Reading an antibody interface on a bacterial DUF3553 domain, one mutation at a time

The target is a DUF3553 domain-containing protein from Bacteria, and the stretch used here may be only one domain of it.

Target sequence: MSIARSQLSPEQLAHKWNRRFPIGTRVRYWTGTRDKPGKVSVTKSEAQVLGGHTAVLWVEGESGCISLSHVEPIAGGAA

The binder is an antibody Fv, a heavy variable domain (H:) paired with a light one (L:).

Starting design: VH: QVQLQESGPGLVKPSETLSLTCTVSGGSISGYYSSWVRQPPGKGLEWIGYISSSGIAYYNPSLKSRLTISVDMSKSQFSLTLSSATAADTAVYYCARGGLLFDVGSGDYWGQGTLVTVSS VL: DIVMTQSPLSLPVTPGEPASISCRSSQSLLHSDGYSALAWYLQKPGQSPQLLIYLASNRFSGVPDRFSGSGSGTDFTLKISRVEAEDVGVYYCMQILTLLYTFGQGTRLEIK

This is the structural model for those sequences.
Amino acid sequence: MSIARSQLSPEQLAHKWNRRFPIGTRVRYWTGTRDKPGKVSVTKSEAQVLGGHTAVLWVEGESGCISLSHVEPIAGGAA
Amino acid sequence: QVQLQESGPGLVKPSETLSLTCTVSGGSISGYYSSWVRQPPGKGLEWIGYISSSGIAYYNPSLKSRLTISVDMSKSQFSLTLSSATAADTAVYYCARGGLLFDVGSGDYWGQGTLVTVSS
Amino acid sequence: DIVMTQSPLSLPVTPGEPASISCRSSQSLLHSDGYSALAWYLQKPGQSPQLLIYLASNRFSGVPDRFSGSGSGTDFTLKISRVEAEDVGVYYCMQILTLLYTFGQGTRLEIK
Repeated sequence: MSIARSQLSPEQLAHKWNRRFPIGTRVRYWTGTRDKPGKVSVTKSEAQVLGGHTAVLWVEGESGCISLSHVEPIAGGAA
Repeated sequence: QVQLQESGPGLVKPSETLSLTCTVSGGSISGYYSSWVRQPPGKGLEWIGYISSSGIAYYNPSLKSRLTISVDMSKSQFSLTLSSATAADTAVYYCARGGLLFDVGSGDYWGQGTLVTVSS
Repeated sequence: DIVMTQSPLSLPVTPGEPASISCRSSQSLLHSDGYSALAWYLQKPGQSPQLLIYLASNRFSGVPDRFSGSGSGTDFTLKISRVEAEDVGVYYCMQILTLLYTFGQGTRLEIK
């Protein structure tokens, strides 16, 4: 009998990201809906939790943080 | 029952290095961001920087060239050094854990603050 | 660099009356997830700052419900529905949208 997987908390999501991906990781990201081609950049921060609600990080070229739900690592490694 | 306490010299001569340590008791710094904030006498708050428990620091750009923040997990301490001190660095210095993006659910903990005077 | 501007800078209040403090940012603090990245702190006389409100409107644990935050984008307000003597101090707004957080100038609330 399979058990539905619990959704990870924002803290758990940030921790999971930080264990796998160093600062400088090349990513595709979206500042809006994901139905557009994403932008490409490199991360300039660890993943952090915005006010207890959303796991976020910063990338080069953006002043505001990006939700981890809108960030995907891509091949090519750190810059 | 988490408590933070700043320690270090209260008087620093110009051009010397300002150095402070924050000791965390009754809790851990593991998994939290640790911050330094300062307040010149009679003035507002200024965020100096913060550091993750893995040692990644984020600095105020206006101070970055003189600033180092470090963490010592074995002692539950994090530290601040600010080289080439001037009178403009005279302030009450606070250390903090929580009250930021990462720590809101974990509490809002500040030290009592320590005055550092930069004077001849 | 996001500039945070508070008004008024000094706010004398009679006990039991409401108080309102304004904070304006030079850029929108609205995050794509619908949250505004704005916090309010209180520094009581002789004490360290303490968090009151995060994400513009969420009261931090233990903060009395007479404190409320509102606003979105660039304009934010902290309200105290009925000021008590223990509310005296300097109130700061702070943006948390960018990697480096910045404070407003502070609003000194005093009992007149």

Residues are counted straight along each chain as shown, not by an antibody numbering scheme. Binder residues carry the prefix H: or L:, and residues without a prefix belong to the target. Nothing here was tested at the bench: the structures, the contacts and every effect on binding are a model's predictions.

The site mixes strand residues, among them Q48, V49, L50, H53 and T54, with loops that include I23, K44 to A47, W58 and S63 to H70. It offers greasy patches (L50, W58, I23), an acidic side chain (E46), and many small or polar groups. In the starting model the heavy chain covers the E46 and Q48 side, where H:Y33, H:Y50, H:S52, H:S54 and H:Y58 all form hydrogen bonds. The light chain covers L50, H53, T54, W58 and G64. Each candidate below is built on the current lead, meaning the best design so far.

1. The first candidate carries H:Y58->W/H:F102->Q/L:L55->G/L:L99->S. Binding to the target is predicted to be reduced, tentatively, and the starting design stays the lead. In that lead, H:Y58 in CDR-H2 rests on S45 and its side chain hydrogen-bonds to the backbone of E46. H:F102 in CDR-H3 covers Q48 and V49, L:L55 in CDR-L2 covers L50, G51 and H53, and L:L99 in CDR-L3 sits against K44 and W58. The model gives no reliable pose for the variant, so its new contacts can't be read. A likely factor is lost greasy surface, since glycine has no side chain and serine's is small and polar, but four mutations together can't be separated.

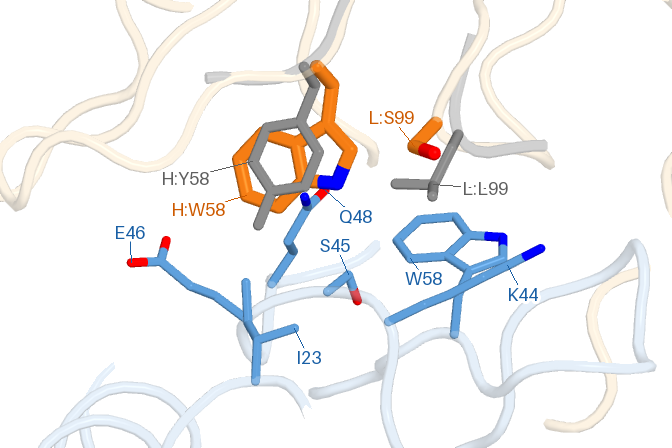
Close-up of H:Y58->W and L:L99->S laid onto the earlier design's pose, with the old side chains gray, the new ones orange and target residues I23, K44, S45, E46, Q48 and W58 blue. Here and below, any dashes link polar atoms that lie close in one sampled model; the text counts only contacts that most of the models share.

2. Next comes L:L99->W alone; its predicted affinity is decreased relative to the current lead, which is kept. The leucine sits in CDR-L3, against K44 and W58. Tryptophan is also greasy, and might be expected to enjoy an aromatic neighbor like W58, yet the model can't place it with confidence. Its much greater bulk may simply be too much for this spot.

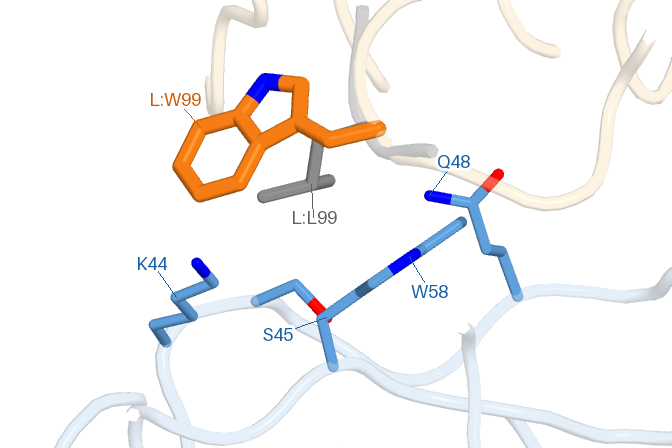
Close-up of L:L99->W with target residues K44, S45, Q48 and W58.

3. The same position is tried with L:L99->H. Carrying it, the binder is expected to attach to the target less firmly, so the lead is unchanged. What is at stake is again the leucine's packing on K44 and W58, and again the variant has no trustworthy pose. Histidine is more polar than leucine, which probably makes it a poorer partner for the greasy face of W58.

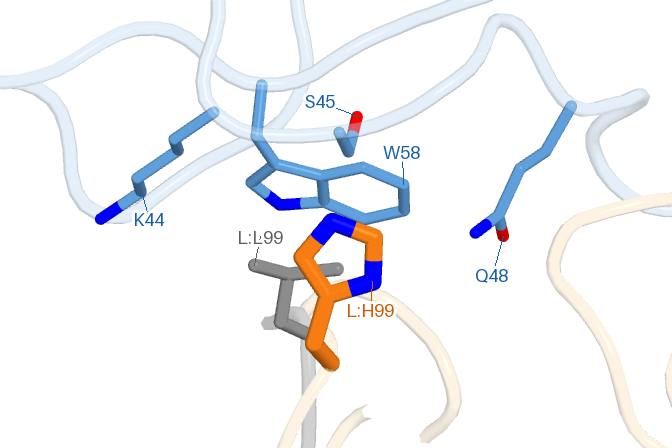
Close-up of L:L99->H laid onto the earlier design's pose, with target residues K44, S45, Q48 and W58.

4. This candidate combines H:S54->N/H:I56->L/L:Y35->L/L:N58->D. The predicted outcome is a loss of binding to the target, and the lead stays put. In CDR-H2, H:S54 hydrogen-bonds to E46 and H:I56 packs against I23 and E46. On the light chain, L:Y35 in CDR-L1 lies on H53, while L:N58 in CDR-L2 only grazes that same histidine. The variant's pose is too uncertain to show which contacts survive. Losing the aromatic ring of L:Y35 beside H53 may contribute, but the other three mutations could matter as much.

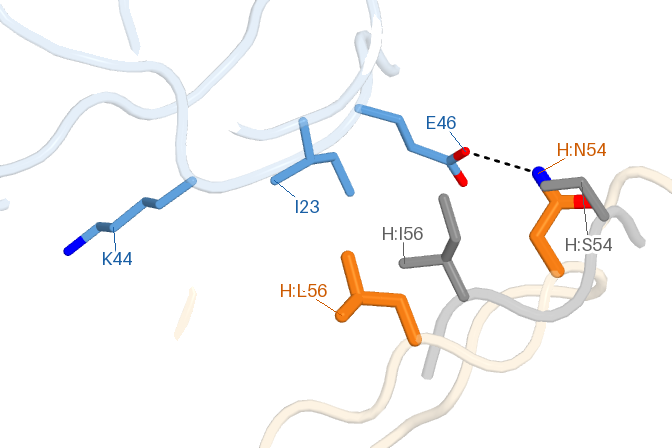
Close-up of H:I56->L and H:S54->N with target residues I23, K44 and E46.

5. A single mutation follows in CDR-L1, L:D33->L. Its predicted affinity, set against the current lead, comes out behind, and the lead is retained. The aspartate hydrogen-bonds to T54. Leucine's side chain can't form a hydrogen bond, so that link has to go, which is a plausible reason for the drop. No dependable pose exists to show what replaces it.

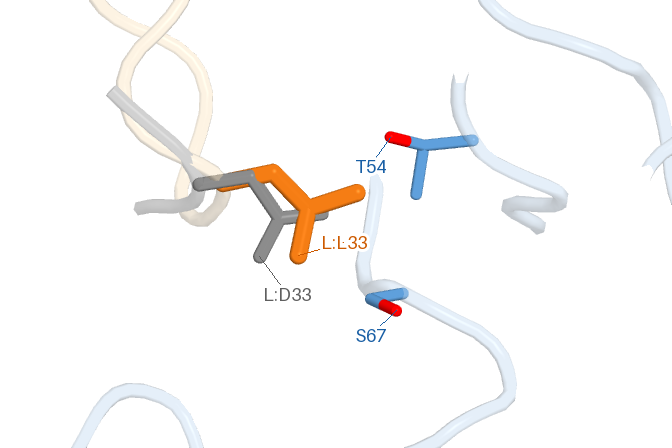
Close-up of L:D33->L laid onto the earlier design's pose, with target residues T54 and S67.

6. In CDR-L3, L:L97->F is tried alone. The modelled effect on target engagement is improved relative to the current lead, so this candidate becomes the new lead. The leucine already has a hydrogen bond from its backbone to W58 and packs on G64. Phenylalanine keeps both and adds a backbone-to-backbone hydrogen bond with C65, while nearby L:Q27 gains a hydrogen bond to S63. The larger aromatic side chain probably offers more surface to this small-residue loop.

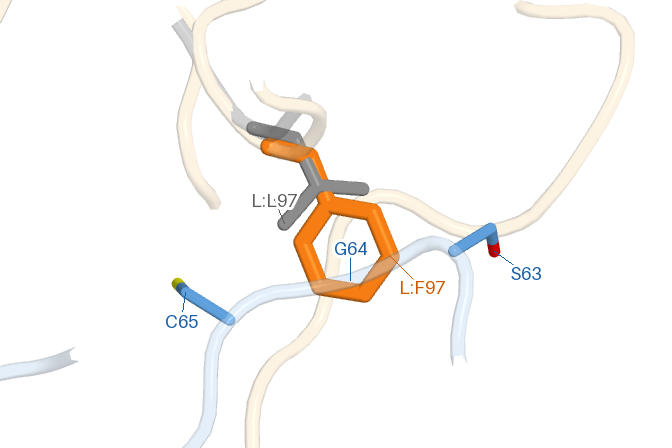
Close-up of L:L97->F with target residues S63, G64 and C65.

7. Back in CDR-H2, H:Y58->L is tested by itself. Binding to the target is predicted to be greatly reduced, and the lead holds. The tyrosine packs on S45 and its side chain hydrogen-bonds to the backbone of E46. Leucine is greasy but has no polar group to make that bond, which likely explains at least part of the large loss. The variant's own pose is unreliable.

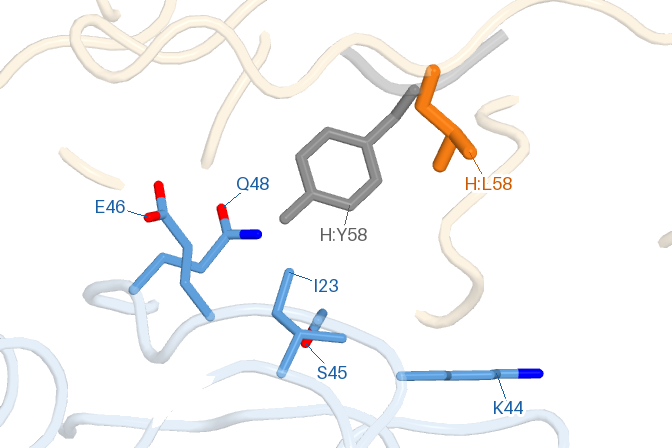
Close-up of H:Y58->L with target residues I23, K44, S45, E46 and Q48.

8. Now H:Y33->K/H:L101->E/L:S32->D/L:F97->L are made together; predicted affinity is decreased relative to the current lead, which remains in place. H:Y33 in CDR-H1 hydrogen-bonds to E46 and Q48, whereas the lysine keeps only Q48. H:L101 in CDR-H3 loses a backbone-to-backbone hydrogen bond with G51. In CDR-L1, L:S32 drifts from a light touch on S67 to one on T31 and G32. Restoring leucine at L:97 coincides with losing the C65 backbone bond and the L:Q27 bond to S63, though L:H31 gains one to the backbone of C65. The fewer hydrogen bonds fit the weaker prediction, without singling out a culprit.

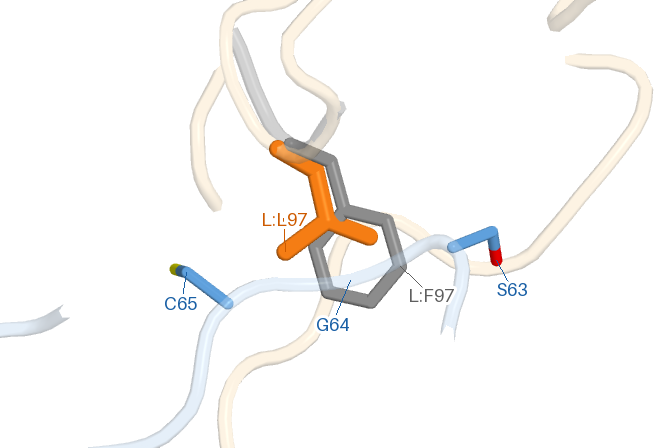
Close-up of L:F97->L with target residues S63, G64 and C65.

9. The next candidate changes CDR-L1 with L:H31->L. Carrying it, the binder is expected to attach to the target more firmly, and it takes over as the lead. The contacts don't explain why. Histidine packs on L50, T54 and C65, while leucine packs on L50 alone, and H:F102 loses a backbone-to-backbone hydrogen bond with G52.

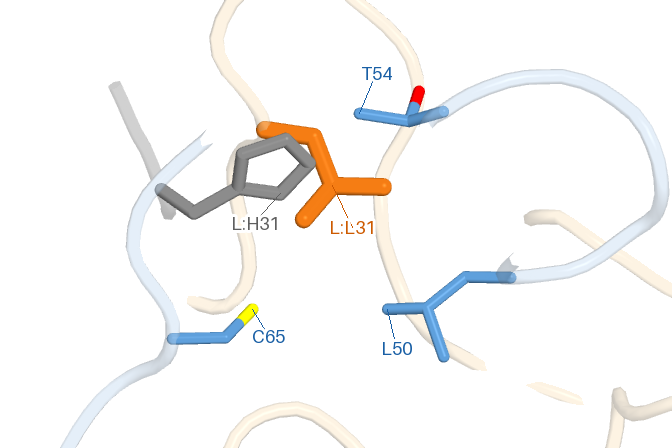
Close-up of L:H31->L with target residues L50, T54 and C65.

10. Four mutations arrive together: H:S52->N/H:I56->S/L:Y35->K/L:T98->S. The predicted outcome is a loss of binding to the target, so the lead is not replaced. Two positions keep their partners: H:N52 still hydrogen-bonds to E46, and L:K35 still packs on H53. Two weaken: H:I56 packs on I23 and E46, but serine only brushes I23, and L:T98 in CDR-L3 packs on S63, where serine makes only slight contact with W58 and S63. Smaller side chains at those two positions may be the cost, though the set can't be untangled.

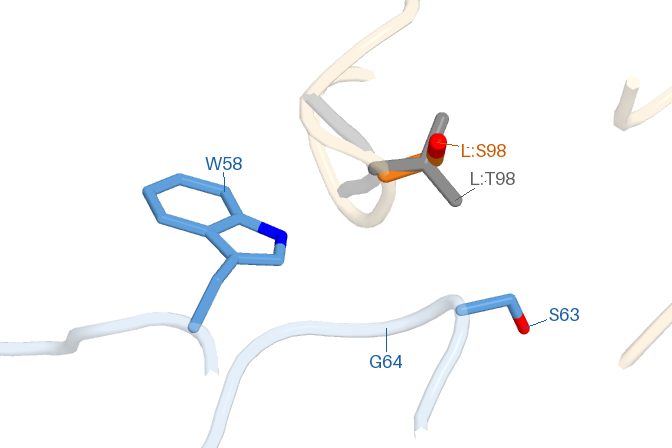
Close-up of L:T98->S with target residues W58, S63 and G64.

11. This candidate carries H:F102->L/L:L31->N/L:I96->V/L:L100->S. Its predicted affinity, set against the current lead, comes out ahead, and it becomes the lead. The direct swaps look like losses: H:F102 packs on Q48, and L:L31 and L:I96 on L50, yet their replacements make only light contacts. L:L100 has no steady contact before or after. The gains are next door, where L:S32 now hydrogen-bonds to the backbone of S67 and packs on H70, and L:D33 adds a hydrogen bond to S67. Those polar contacts may outweigh the lost packing, but no single mutation can claim the credit.

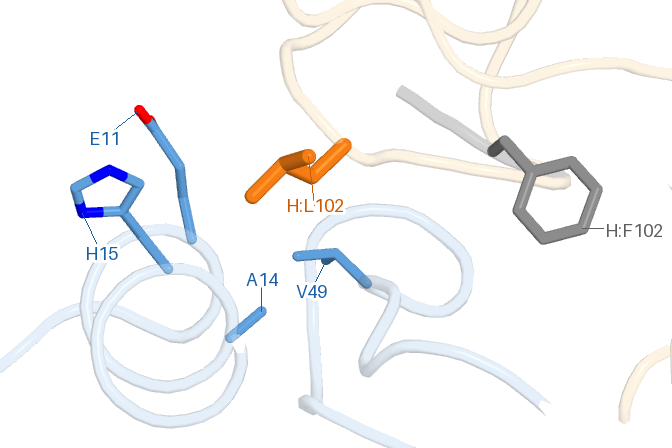
Close-up of H:F102->L, with the old binder laid onto the new pose and target residues E11, A14, H15 and V49.

12. The new lead is then given H:Y58->R/H:D103->R/L:N31->D/L:L55->F. The modelled effect on target engagement is much reduced relative to the current lead, which stays. H:Y58 still packs on S45 and bonds to the backbone of E46, and L:L55 still covers L50, G51 and H53. H:D103 only skims V49, and L:N31 touches several residues lightly. No reliable pose shows what the variant does instead. Arginine can hydrogen-bond but lacks tyrosine's aromatic ring, one possible contributor among four.

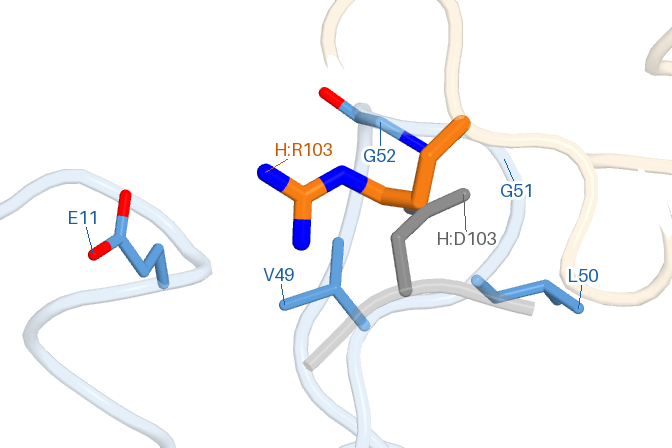
Close-up of H:D103->R laid onto the earlier design's pose, with target residues E11, V49, L50, G51 and G52.

13. Here the set is H:Y33->F/H:I56->L/L:S32->F/L:L99->N. Binding to the target is predicted to be strongly reduced, and the lead is kept. In the lead, H:Y33 packs on Q48, H:I56 on I23, and L:L99 on K44 and W58, while L:S32 hydrogen-bonds to the backbone of S67 and packs on H70. The variant's pose can't be trusted. Phenylalanine has no hydroxyl to replace the serine's bond, a probable part of the loss, but the shares remain unknown.

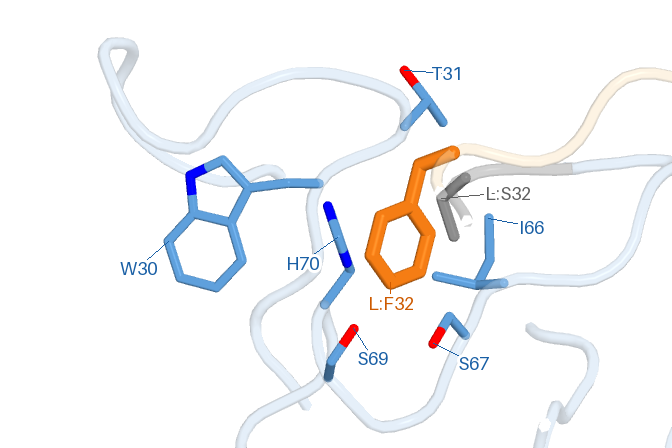
Close-up of L:S32->F laid onto the earlier design's pose, with target residues W30, T31, I66, S67, S69 and H70.

14. One mutation in CDR-H3, H:L101->H, is tried alone; predicted affinity is far lower than that of the current lead, which survives. The contacts don't account for this. Leucine only skims V49, whereas histidine hydrogen-bonds to Q48 and packs on it. An added contact is evidently no guarantee of a better prediction.

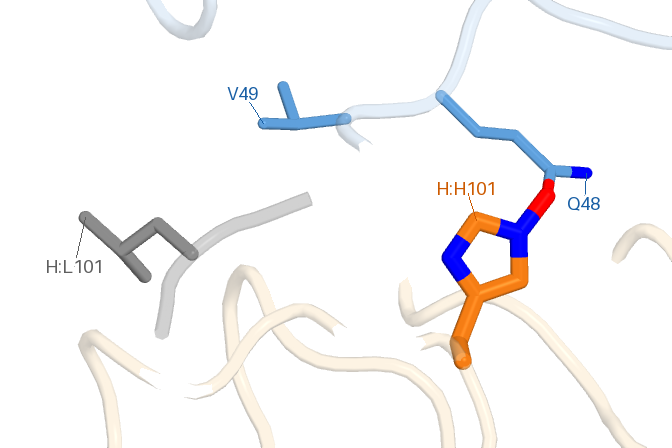
Close-up of H:L101->H, with the old binder laid onto the new pose and target residues Q48 and V49.

15. The last candidate joins H:Y33->F/H:L102->A/L:V96->S/L:F97->W. Carrying these, the binder is expected to attach to the target less firmly, and the lead stands. The contacts barely move. H:F33 still packs on Q48, H:A102 keeps a light touch on V49 but not Q48, and L:S96 still grazes L50 and W58. L:W97 retains its backbone bonds to W58 and C65, with its packing shifted from G64 and C65 to S63 and G64. Trimming greasy surface at H:102 and L:96 may hurt, but the evidence is thin.

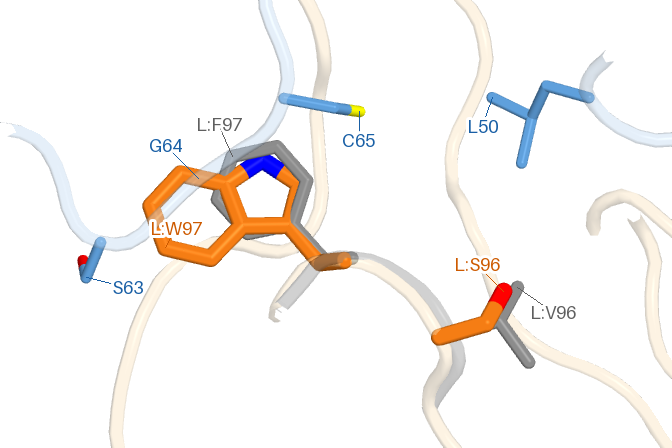
Close-up of L:F97->W and L:V96->S with target residues L50, S63, G64 and C65.

The best design overall is therefore the candidate from trial 11, predicted to bind far better than the starting design. It differs at five positions: H:F102->L, L:H31->N, L:I96->V, L:L97->F and L:L100->S.

Final design: VH: QVQLQESGPGLVKPSETLSLTCTVSGGSISGYYSSWVRQPPGKGLEWIGYISSSGIAYYNPSLKSRLTISVDMSKSQFSLTLSSATAADTAVYYCARGGLLLDVGSGDYWGQGTLVTVSS VL: DIVMTQSPLSLPVTPGEPASISCRSSQSLLNSDGYSALAWYLQKPGQSPQLLIYLASNRFSGVPDRFSGSGSGTDFTLKISRVEAEDVGVYYCMQVFTLSYTFGQGTRLEIK

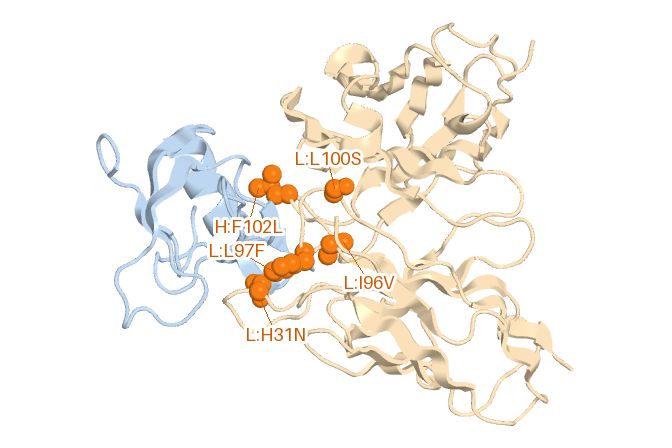
The whole final complex, with the target pale blue, the binder pale orange and the side chains that differ from the start shown as orange spheres.

What does this target want from a binder? On the heavy chain, the predictions favor tyrosine at H:58, where a ring packs on S45 and a side-chain hydrogen bond reaches the backbone of E46. Leucine alone is far worse there, and tryptophan and arginine sit in losing sets. Tyrosine at H:33 and isoleucine at H:56, facing Q48 and I23, also look worth keeping, though their replacements were only tried in combinations. H:L101 is best left alone: histidine is predicted to do great harm, for reasons the contacts don't reveal.

On the light chain, the model favors a mid-sized greasy residue at L:99, against K44 and W58; tryptophan and histidine each fall short alone. L:33 wants an aspartate that can hydrogen-bond to T54 and, in the final model, to S67 and S69. L:97 favors phenylalanine over leucine beside G64 and C65, while tryptophan is less certain because it came with other changes. L:S32 appears useful for its bond to the backbone of S67, and L:L55 for covering L50, G51 and H53, but both rest on grouped evidence. L:31 is more tolerant: leucine improves on histidine, and asparagine belongs to the best set.

The main things to avoid are oversized or polar side chains against W58, and greasy replacements where a side chain supplies a hydrogen bond.